# Reshaping a nanobody against an acetyltransferase domain containing protein

The target, an acetyltransferase domain containing protein: MKEEFIYHKADDHTSIMTSNGEGICHVAIDKIEKSCAYIYDVSVEEKHRRKGYGNKLIEEAENVARNLGANVVSLLAEKDKFTVDWYKRKGYKPLFSDEKYITLYKNI

The starting nanobody, numbered sequentially along its chain: QVQLVESGGGSVQAGGSLRLSCAASGSTSSIFFYGWFRQAPGKEREGVAALMKAFGKIYYADSVKGRFTVSLDNAKNTVYLQMNSLKPEDTALYYCAAQDKNDDSDDDDNPKSYWGQGTQVTVSA

Folding the sequences together gives this model.
């Protein structure tokens, strides 16, 4: 069986890390709106950002959220054009932004 | 369906305060996001303040941080925007918006499920 991710399940979130240790994010289920999940602290080593690790990491975070019962995920991202376009290509839509950050969501 | 009705707008001198209300009615249990947006004449609509209904996450535009406070009365399904230390630059039409977790629309150009009609805030020097 091919292993691409390592999971750490805590009481209030699940951490997802690529098996090479170079990508990580966290998924939390909303304590009140149980169908809503939050993906946070998404980090992919810069040298690997163009090799598809970010795509697989976010897709797996969405899978984890879906398996926890969520049908919406949201996240906070830096508001640069590359990052915003990258999330939009994955089906994320804007909710709110300030000068530095944008809040995005996706139905899953 | 959800309807959003804003109230509390008006005219005030700089340094003053106003409190906007957004009453949500209808099938509100599926709303996960409320936001306040504003549009001044000749400018694009911009986000002012927002909250995730159940995550406890609150967001503010940089220009209003420390002056405005957004809150939700879940029992009344009413979102508030407390606006303090108002400046002439805050003059705009203020809109309430909400996003429904069941809204699976393909329309990327309309990111909010529901919008109110707006309430005018005018701050004189």
């Amino acid at each position: 069986m091919k292993e691409e991710f390592i999971y750490h399940k805590a009481d209030d979130h699940t951490s997802i890390m690529t098996s090479n240790g170079e990508g990580i994010c966290h998924v939390a289920i909303d304590k009140i709106e149980k169908s809503c999940a939050y993906i946070y602290d998404v980090s992919v080593e810069e040298k690997h950002r163009r090799k598809g690790y970010g795509n697989k990491l976010i897709e797996e975070a969405e899978n984890v959220a879906r398996n926890l019962g969520a049908n919406v995920v949201s996240l906070l991202a830096e508001k640069d054009k590359f990052t915003v376009d990258w999330y939009k290509r994955k089906g994320y839509k804007p909710l709110f932004s300030d000068e530095k950050y944008i809040t995005l969501y996706k139905n899953i | 369906q959800v309807q959003l009705v804003e109230s509390g707008g008006g005219s005030v001198q700089a340094g003053g305060s106003l409190r906007l209300s957004c009453a949500a009615s209808g099938s509100t249990s599926s709303i996960f996001f409320y936001g306040w947006f504003r549009q001044a004449p000749g400018k694009e609509r911009e986000g002012v303040a927002a909250l995730m209904k159940a995550f406890g996450k609150i967001y503010y535009a940089d220009s209003v941080k420390g002056r405005f406070t957004v809150s939700l009365d879940n029992a009344k399904n009413t979102v508030y925007l407390q606006m303090n230390s108002l400046k002439p630059e805050d003059t705009a039409l203020y809109y309430c918006a909400a996003q429904d977790k069941n809204d699976d629309s393909d329309d990327d150009d309309n990111p909010k499920s529901y919008w109110g009609q707006g309430t005018q805030v005018t701050v004189s020097a």

All structures here were computed, and every effect on binding is a prediction drawn from the modelled interface, not a measurement.

## The CDR loops and the surface around target L95

Round 1 made the replacements F32V, A54H and D106Y in the nanobody, and predicted affinity fell sharply. F32 in CDR1 had rested against target C36, V72, L95 and Y105, A54 in CDR2 had touched target E33, and D106 in CDR3 had grazed target K93. The variant could not be placed reliably. Valine may have been too small for that largely hydrophobic patch, though the other replacements could also have contributed.

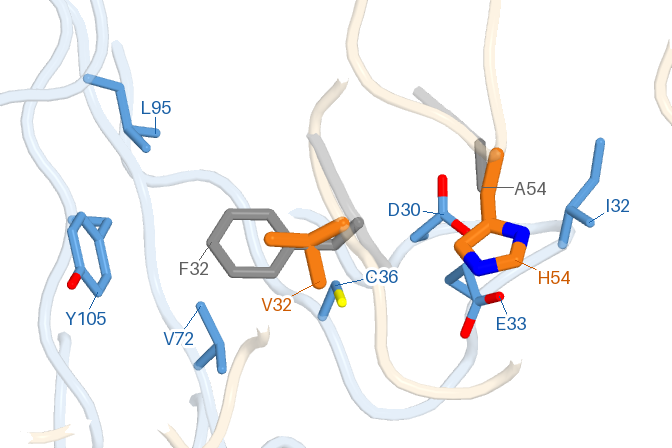
F32V and A54H laid onto the earlier pose near target E33, C36, V72, L95 and Y105, with old side chains gray, new ones orange and target residues blue. In every panel, a dashed line is a polar contact in that particular model; the text goes by what most predictions agree on, which may be fewer bonds.

With K57F, K101R and K112Y in round 2, predicted affinity rose. In CDR2, F57 kept the lysine's contact with target Y38, now ring to ring. In CDR3, R101 retained a hydrogen bond to target S35 and reached N71 and V72, but lost the links to E33 and N107. Y112, like the lysine, lay against target L95 and hydrogen-bonded to its backbone. Broader nonpolar contact plausibly helped, and all three replacements entered the baseline.

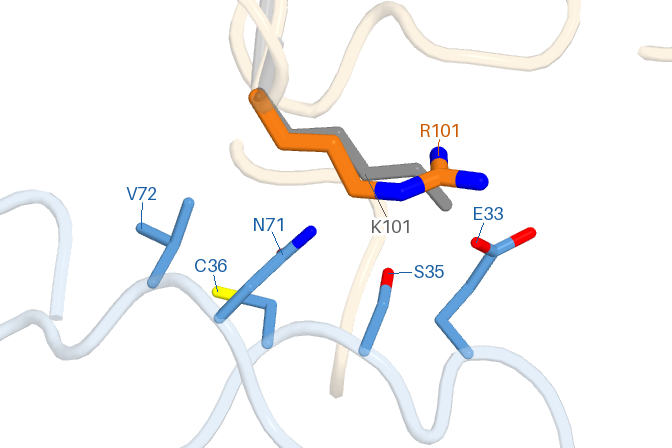
K101R beside target E33, S35, C36, N71 and V72.

Round 3 tried F33I and D103H, bringing a steep fall in predicted affinity. The nanobody's F33 had covered target L95, F96 and T103, whereas isoleucine met L95 and Y105 in a different binding pose. H103 made no lasting contact, forfeiting the aspartate's backbone hydrogen bond to target N107. The flat ring may have helped set the nanobody's orientation.

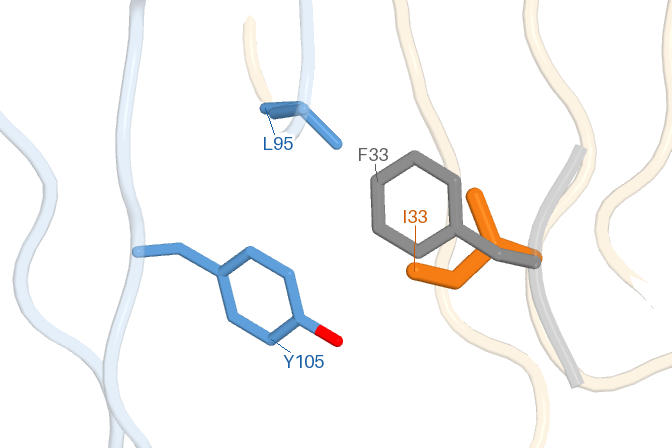
F33I near target L95 and Y105, with the old binder laid onto the new pose.

Predicted affinity held steady under Y59S and Q99V in round 4. Serine in CDR2 still touched target F96. Valine in CDR3 stayed against target L95 but gave up the glutamine's contact and hydrogen bond with Y105. Neither that bond nor the ring at nanobody position 59 appeared essential, and the baseline stayed as it was.

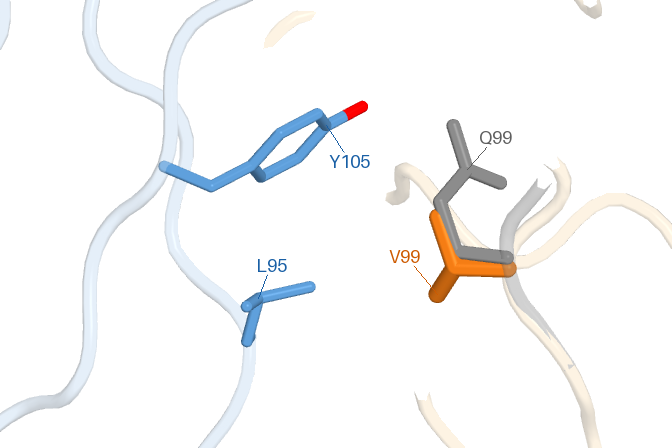
Q99V next to target L95 and Y105.

Round 5 paired F33H with Y112F, and predicted affinity plunged, leaving no dependable pose. Histidine put a more polar ring where F33 had met target L95, F96 and T103. Phenylalanine removed the hydroxyl with which Y112 could bond to the backbone of target L95. Either loss could explain the result.

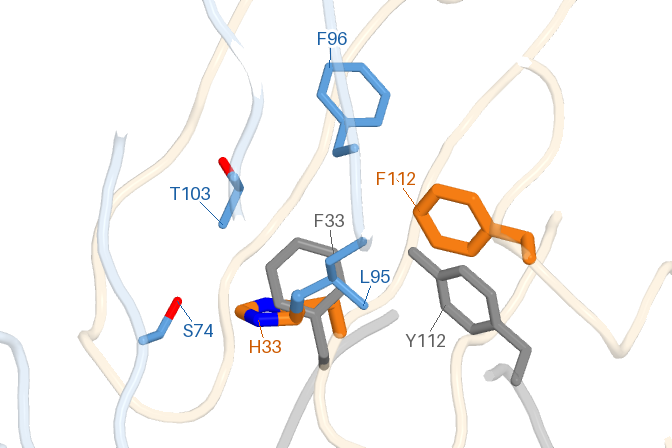
F33H and Y112F with target S74, L95, F96 and T103.

## CDR2 near target Y38 and CDR3 along target K93

F55L and P111E, in round 6, also sent predicted affinity far down. F55 in CDR2 had spread over target A28, I29, D30 and Y38, with a backbone hydrogen bond to D30. P111 in CDR3 had nestled against target K93, P94 and Y105. No credible complex emerged. Leucine offered less surface than the ring, and glutamate traded a rigid, nonpolar residue for a flexible, charged one.

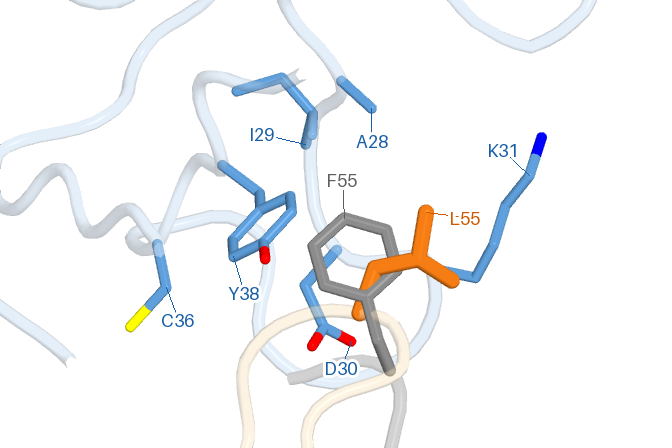
F55L among target A28, I29, D30, K31, C36 and Y38.

Round 7 introduced S105L, D108Q and D109N in CDR3, with no appreciable change in predicted affinity. L105 kept the hydrogen bond to target K93, which ran through the backbone and so did not need serine. Q108 stayed peripheral, and N109 lost the aspartate's salt bridge to target K88. That bridge seemed dispensable here, but the replacements were not kept.

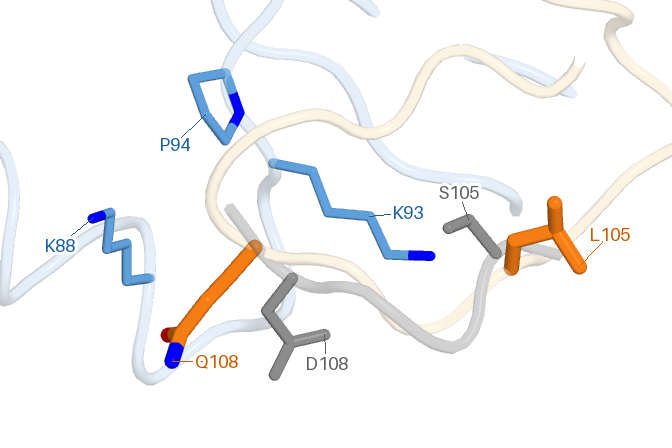
D108Q and S105L near target K88, K93 and P94.

After F33G, D103L and D109L in round 8, predicted affinity dropped heavily, and the nanobody had no convincing placement. Previously, D103 had bonded through its backbone to target N107, and D109 had paired with target K88. Since round 7 had tolerated losing that pairing, a likelier cause was glycine removing the whole side chain from the hydrophobic patch at target L95 and F96.

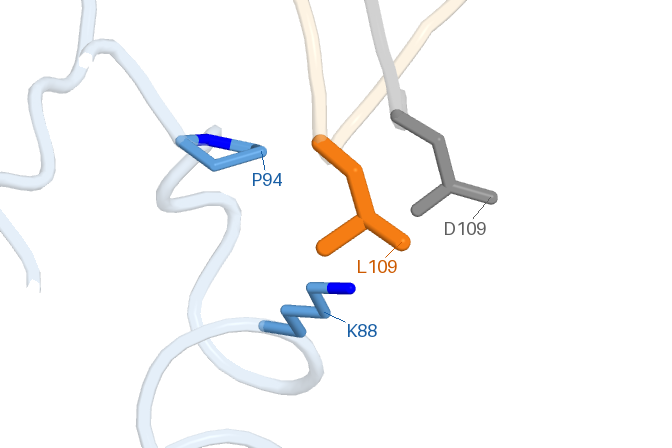
D109L laid onto the earlier pose beside target K88 and P94.

Round 9 combined A54Y, D103Q and Y112M, and the fall in predicted affinity was large. Y54 added target D30 and E33 to the alanine's contact with C36, while Q103 preserved the backbone bond to target N107. M112 still touched target L95 but no longer hydrogen-bonded to it. That missing bond was one candidate cause, and crowding by the new tyrosine was another.

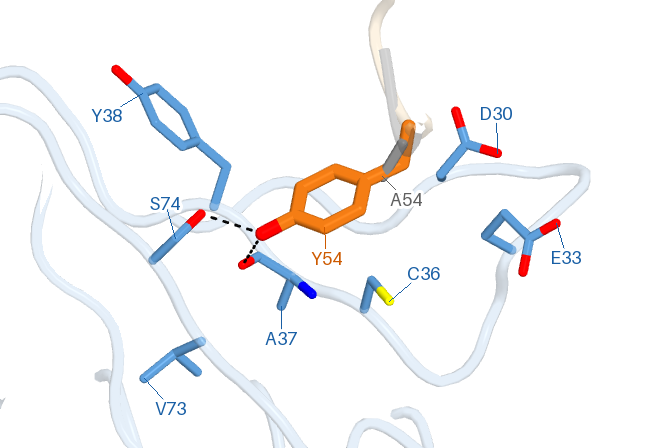
A54Y with target D30, E33, C36, A37, Y38, V73 and S74.

Predicted affinity fell a long way in round 10, which tested Y59I and D108E. I59 kept the contact with target F96 and added T103. E108 lost the aspartate's faint contacts with target K93 and P94, and nanobody A54 left target C36. These modest shifts did not explain so large a fall, especially as serine had been tolerated at position 59.

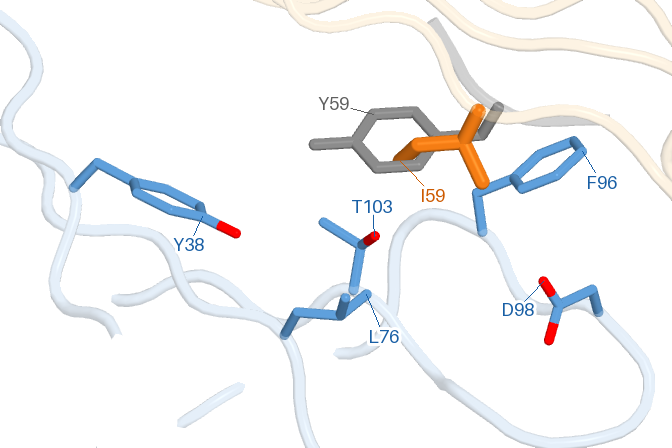
Y59I near target Y38, L76, F96, D98 and T103.

Round 11 made S105W and P111V in CDR3. Predicted affinity fell sharply, and no trustworthy pose remained. S105 had bonded through its backbone to target K93, and P111 had sat against target K93, P94 and Y105. Both variants lacking this proline had now lost their pose, suggesting that its ring shaped the loop, although it was never replaced alone.

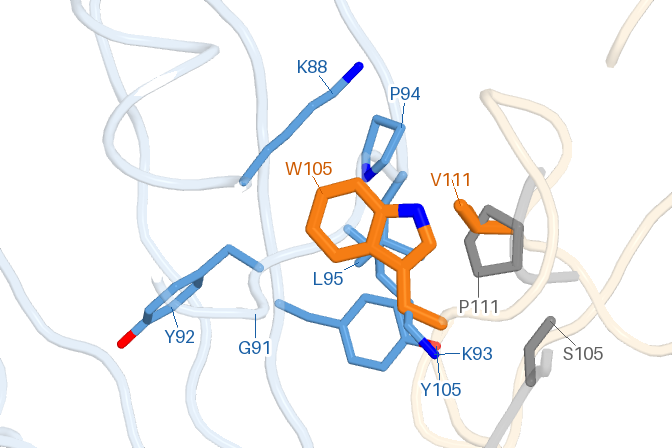
S105W and P111V laid onto the earlier pose near target K88, K93, P94, L95 and Y105.

## Target C36 to Y38 and the rim around N107

Round 12 brought M52D and D108E, and predicted affinity rose. M52 in CDR2 had leaned on target Y38, while the shorter aspartate only brushed S74. E108 remained marginal near target K93 and P94. Elsewhere, nanobody F32 regained target C36 and F55 extended onto C36 and A37, although the backbone bonds to target D30 and N107 from F55 and D103 disappeared. Removing methionine may have let the rings settle closer, but its effect was not isolated. Both replacements joined the baseline.

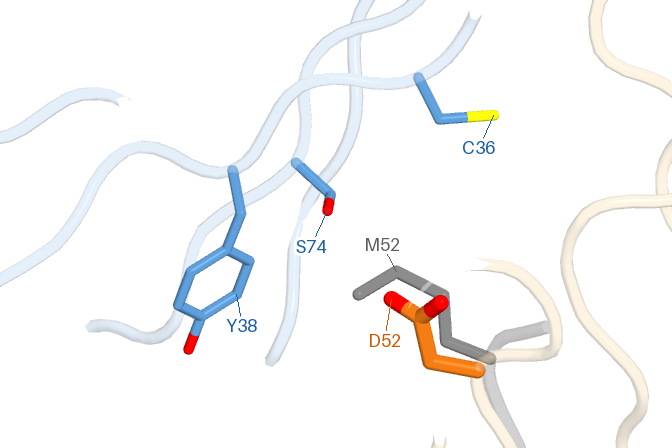
M52D beside target C36, Y38 and S74.

F32L, F55L and Y112L in round 13 produced a steep drop in predicted affinity, with no reliable complex. F32 had bridged target C36, V72, L95 and Y105, F55 had covered target A28 to D30 and C36 to Y38, and Y112 had bonded to target L95. Leucine kept these positions hydrophobic, so ring shape or the lost hydrogen bond probably mattered.

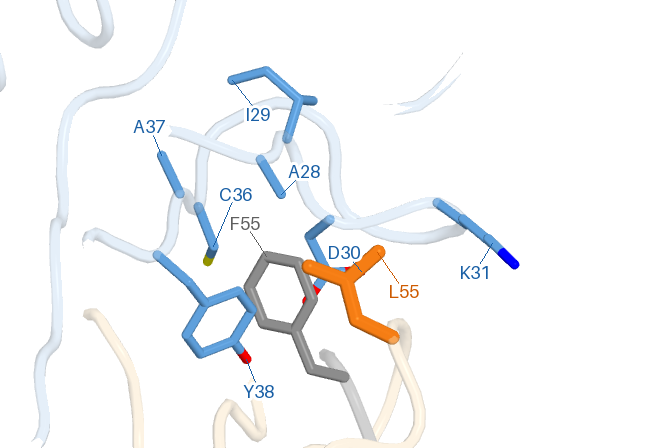
F55L against target A28, I29, D30, K31, C36, A37 and Y38.

In round 14, D104S, S105W and D107Q in CDR3 lowered predicted affinity. S104 lost the aspartate's salt bridge to target K93 and only skimmed N107. W105 lost the backbone bond to target K93, Q107 lost a faint contact with it, and nanobody D109 parted from target K88. Removing acids near these lysines plausibly weakened the attraction. The pose survived with W105, pointing further toward P111V in round 11.

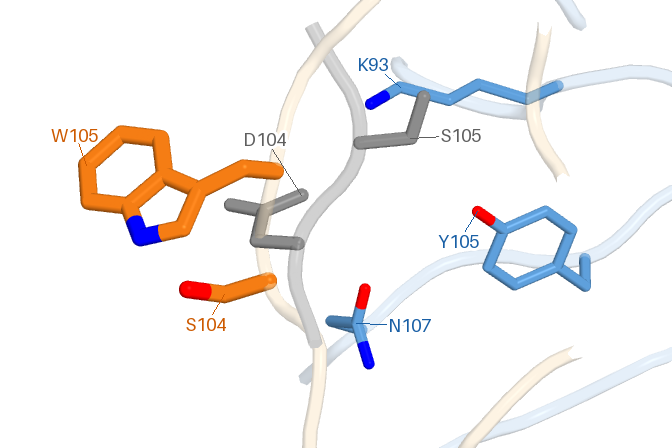
D104S and S105W near target K93, Y105 and N107.

Round 15 applied F57K, R101K and N102Y, leaving predicted affinity essentially level and the baseline in place. K57 still met target Y38. K101 kept the salt bridge to target E33, which arginine had made in this baseline, and hydrogen-bonded to S35. Y102 touched target N71 without the asparagine's hydrogen bond. Undoing two of round 2's replacements at no apparent cost hinted that K112Y had mattered most, unless N102Y compensated.

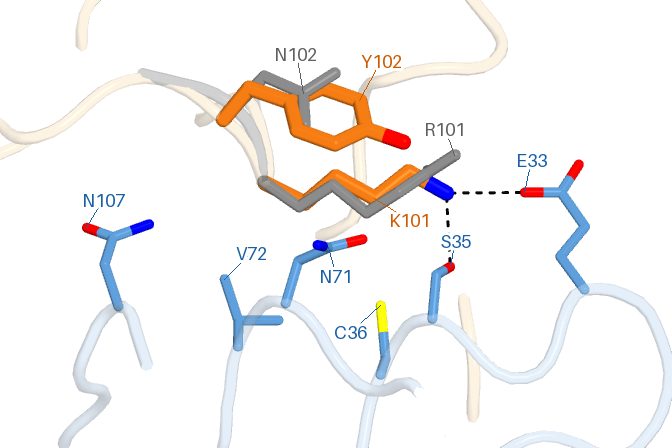
R101K and N102Y with target E33, S35, C36, N71, V72 and N107.

Round 16 tested D104T and Y112V, and predicted affinity tumbled, with the nanobody's position left unresolved. Threonine could not reproduce D104's salt bridge to target K93, and valine lacked both the reach and the hydroxyl of Y112 at target L95. The milder fall with serine at position 104 made Y112V the stronger suspect.

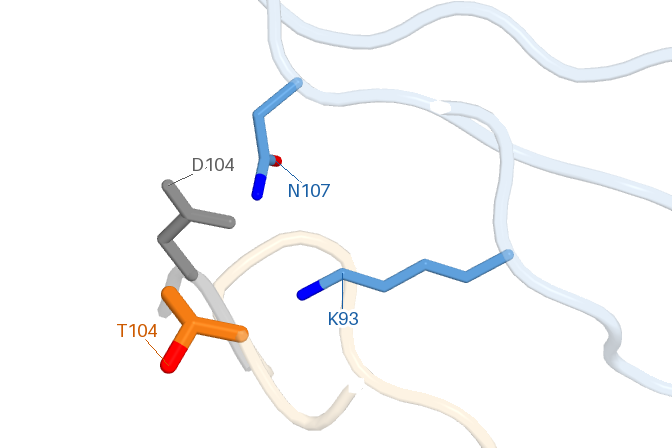
D104T beside target K93 and N107.

## The whole interface

The best design came from round 12 and carried M52D, K57F, K101R, D108E and K112Y. Its interface was modelled with confidence, and its predicted affinity was far above that of the starting nanobody.

Its sequence: QVQLVESGGGSVQAGGSLRLSCAASGSTSSIFFYGWFRQAPGKEREGVAALDKAFGFIYYADSVKGRFTVSLDNAKNTVYLQMNSLKPEDTALYYCAAQDRNDDSDDEDNPYSYWGQGTQVTVSA

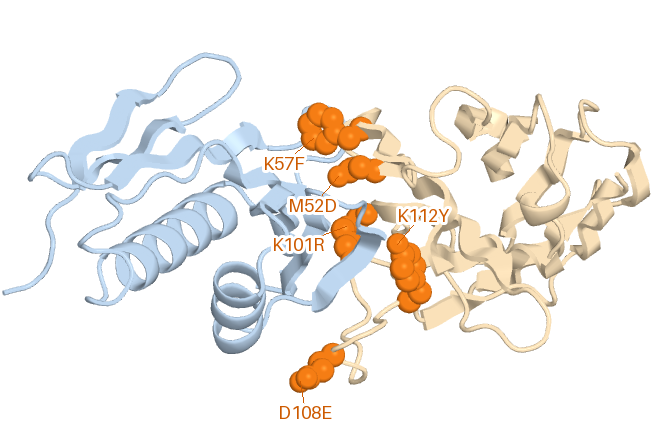
The final complex, with the target pale blue, the binder pale orange and side chains that differ from the start as orange spheres.

The predictions favor phenylalanine at nanobody positions 32 and 33, covering the surface around target L95, and at 55, spanning target D30, C36 and Y38. They also favor proline at nanobody position 111, against target P94 and Y105. At position 112, they point to a long side chain that can donate a hydrogen bond to the backbone of target L95, as tyrosine and lysine did.

Around that core, the modelled interface suits complementary charges: nanobody D104 facing target K93, arginine or lysine at 101 facing target E33, and framework K65, never varied, facing target D98. Nanobody positions 57, 99, 102, 108 and 109 look more forgiving, and a short aspartate is accommodated at 52.

Because replacements always came in groups, each preference is an inference. The predictions argue most consistently against shrinking the phenylalanines at 32, 33 and 55, replacing P111, or making position 112 purely hydrophobic.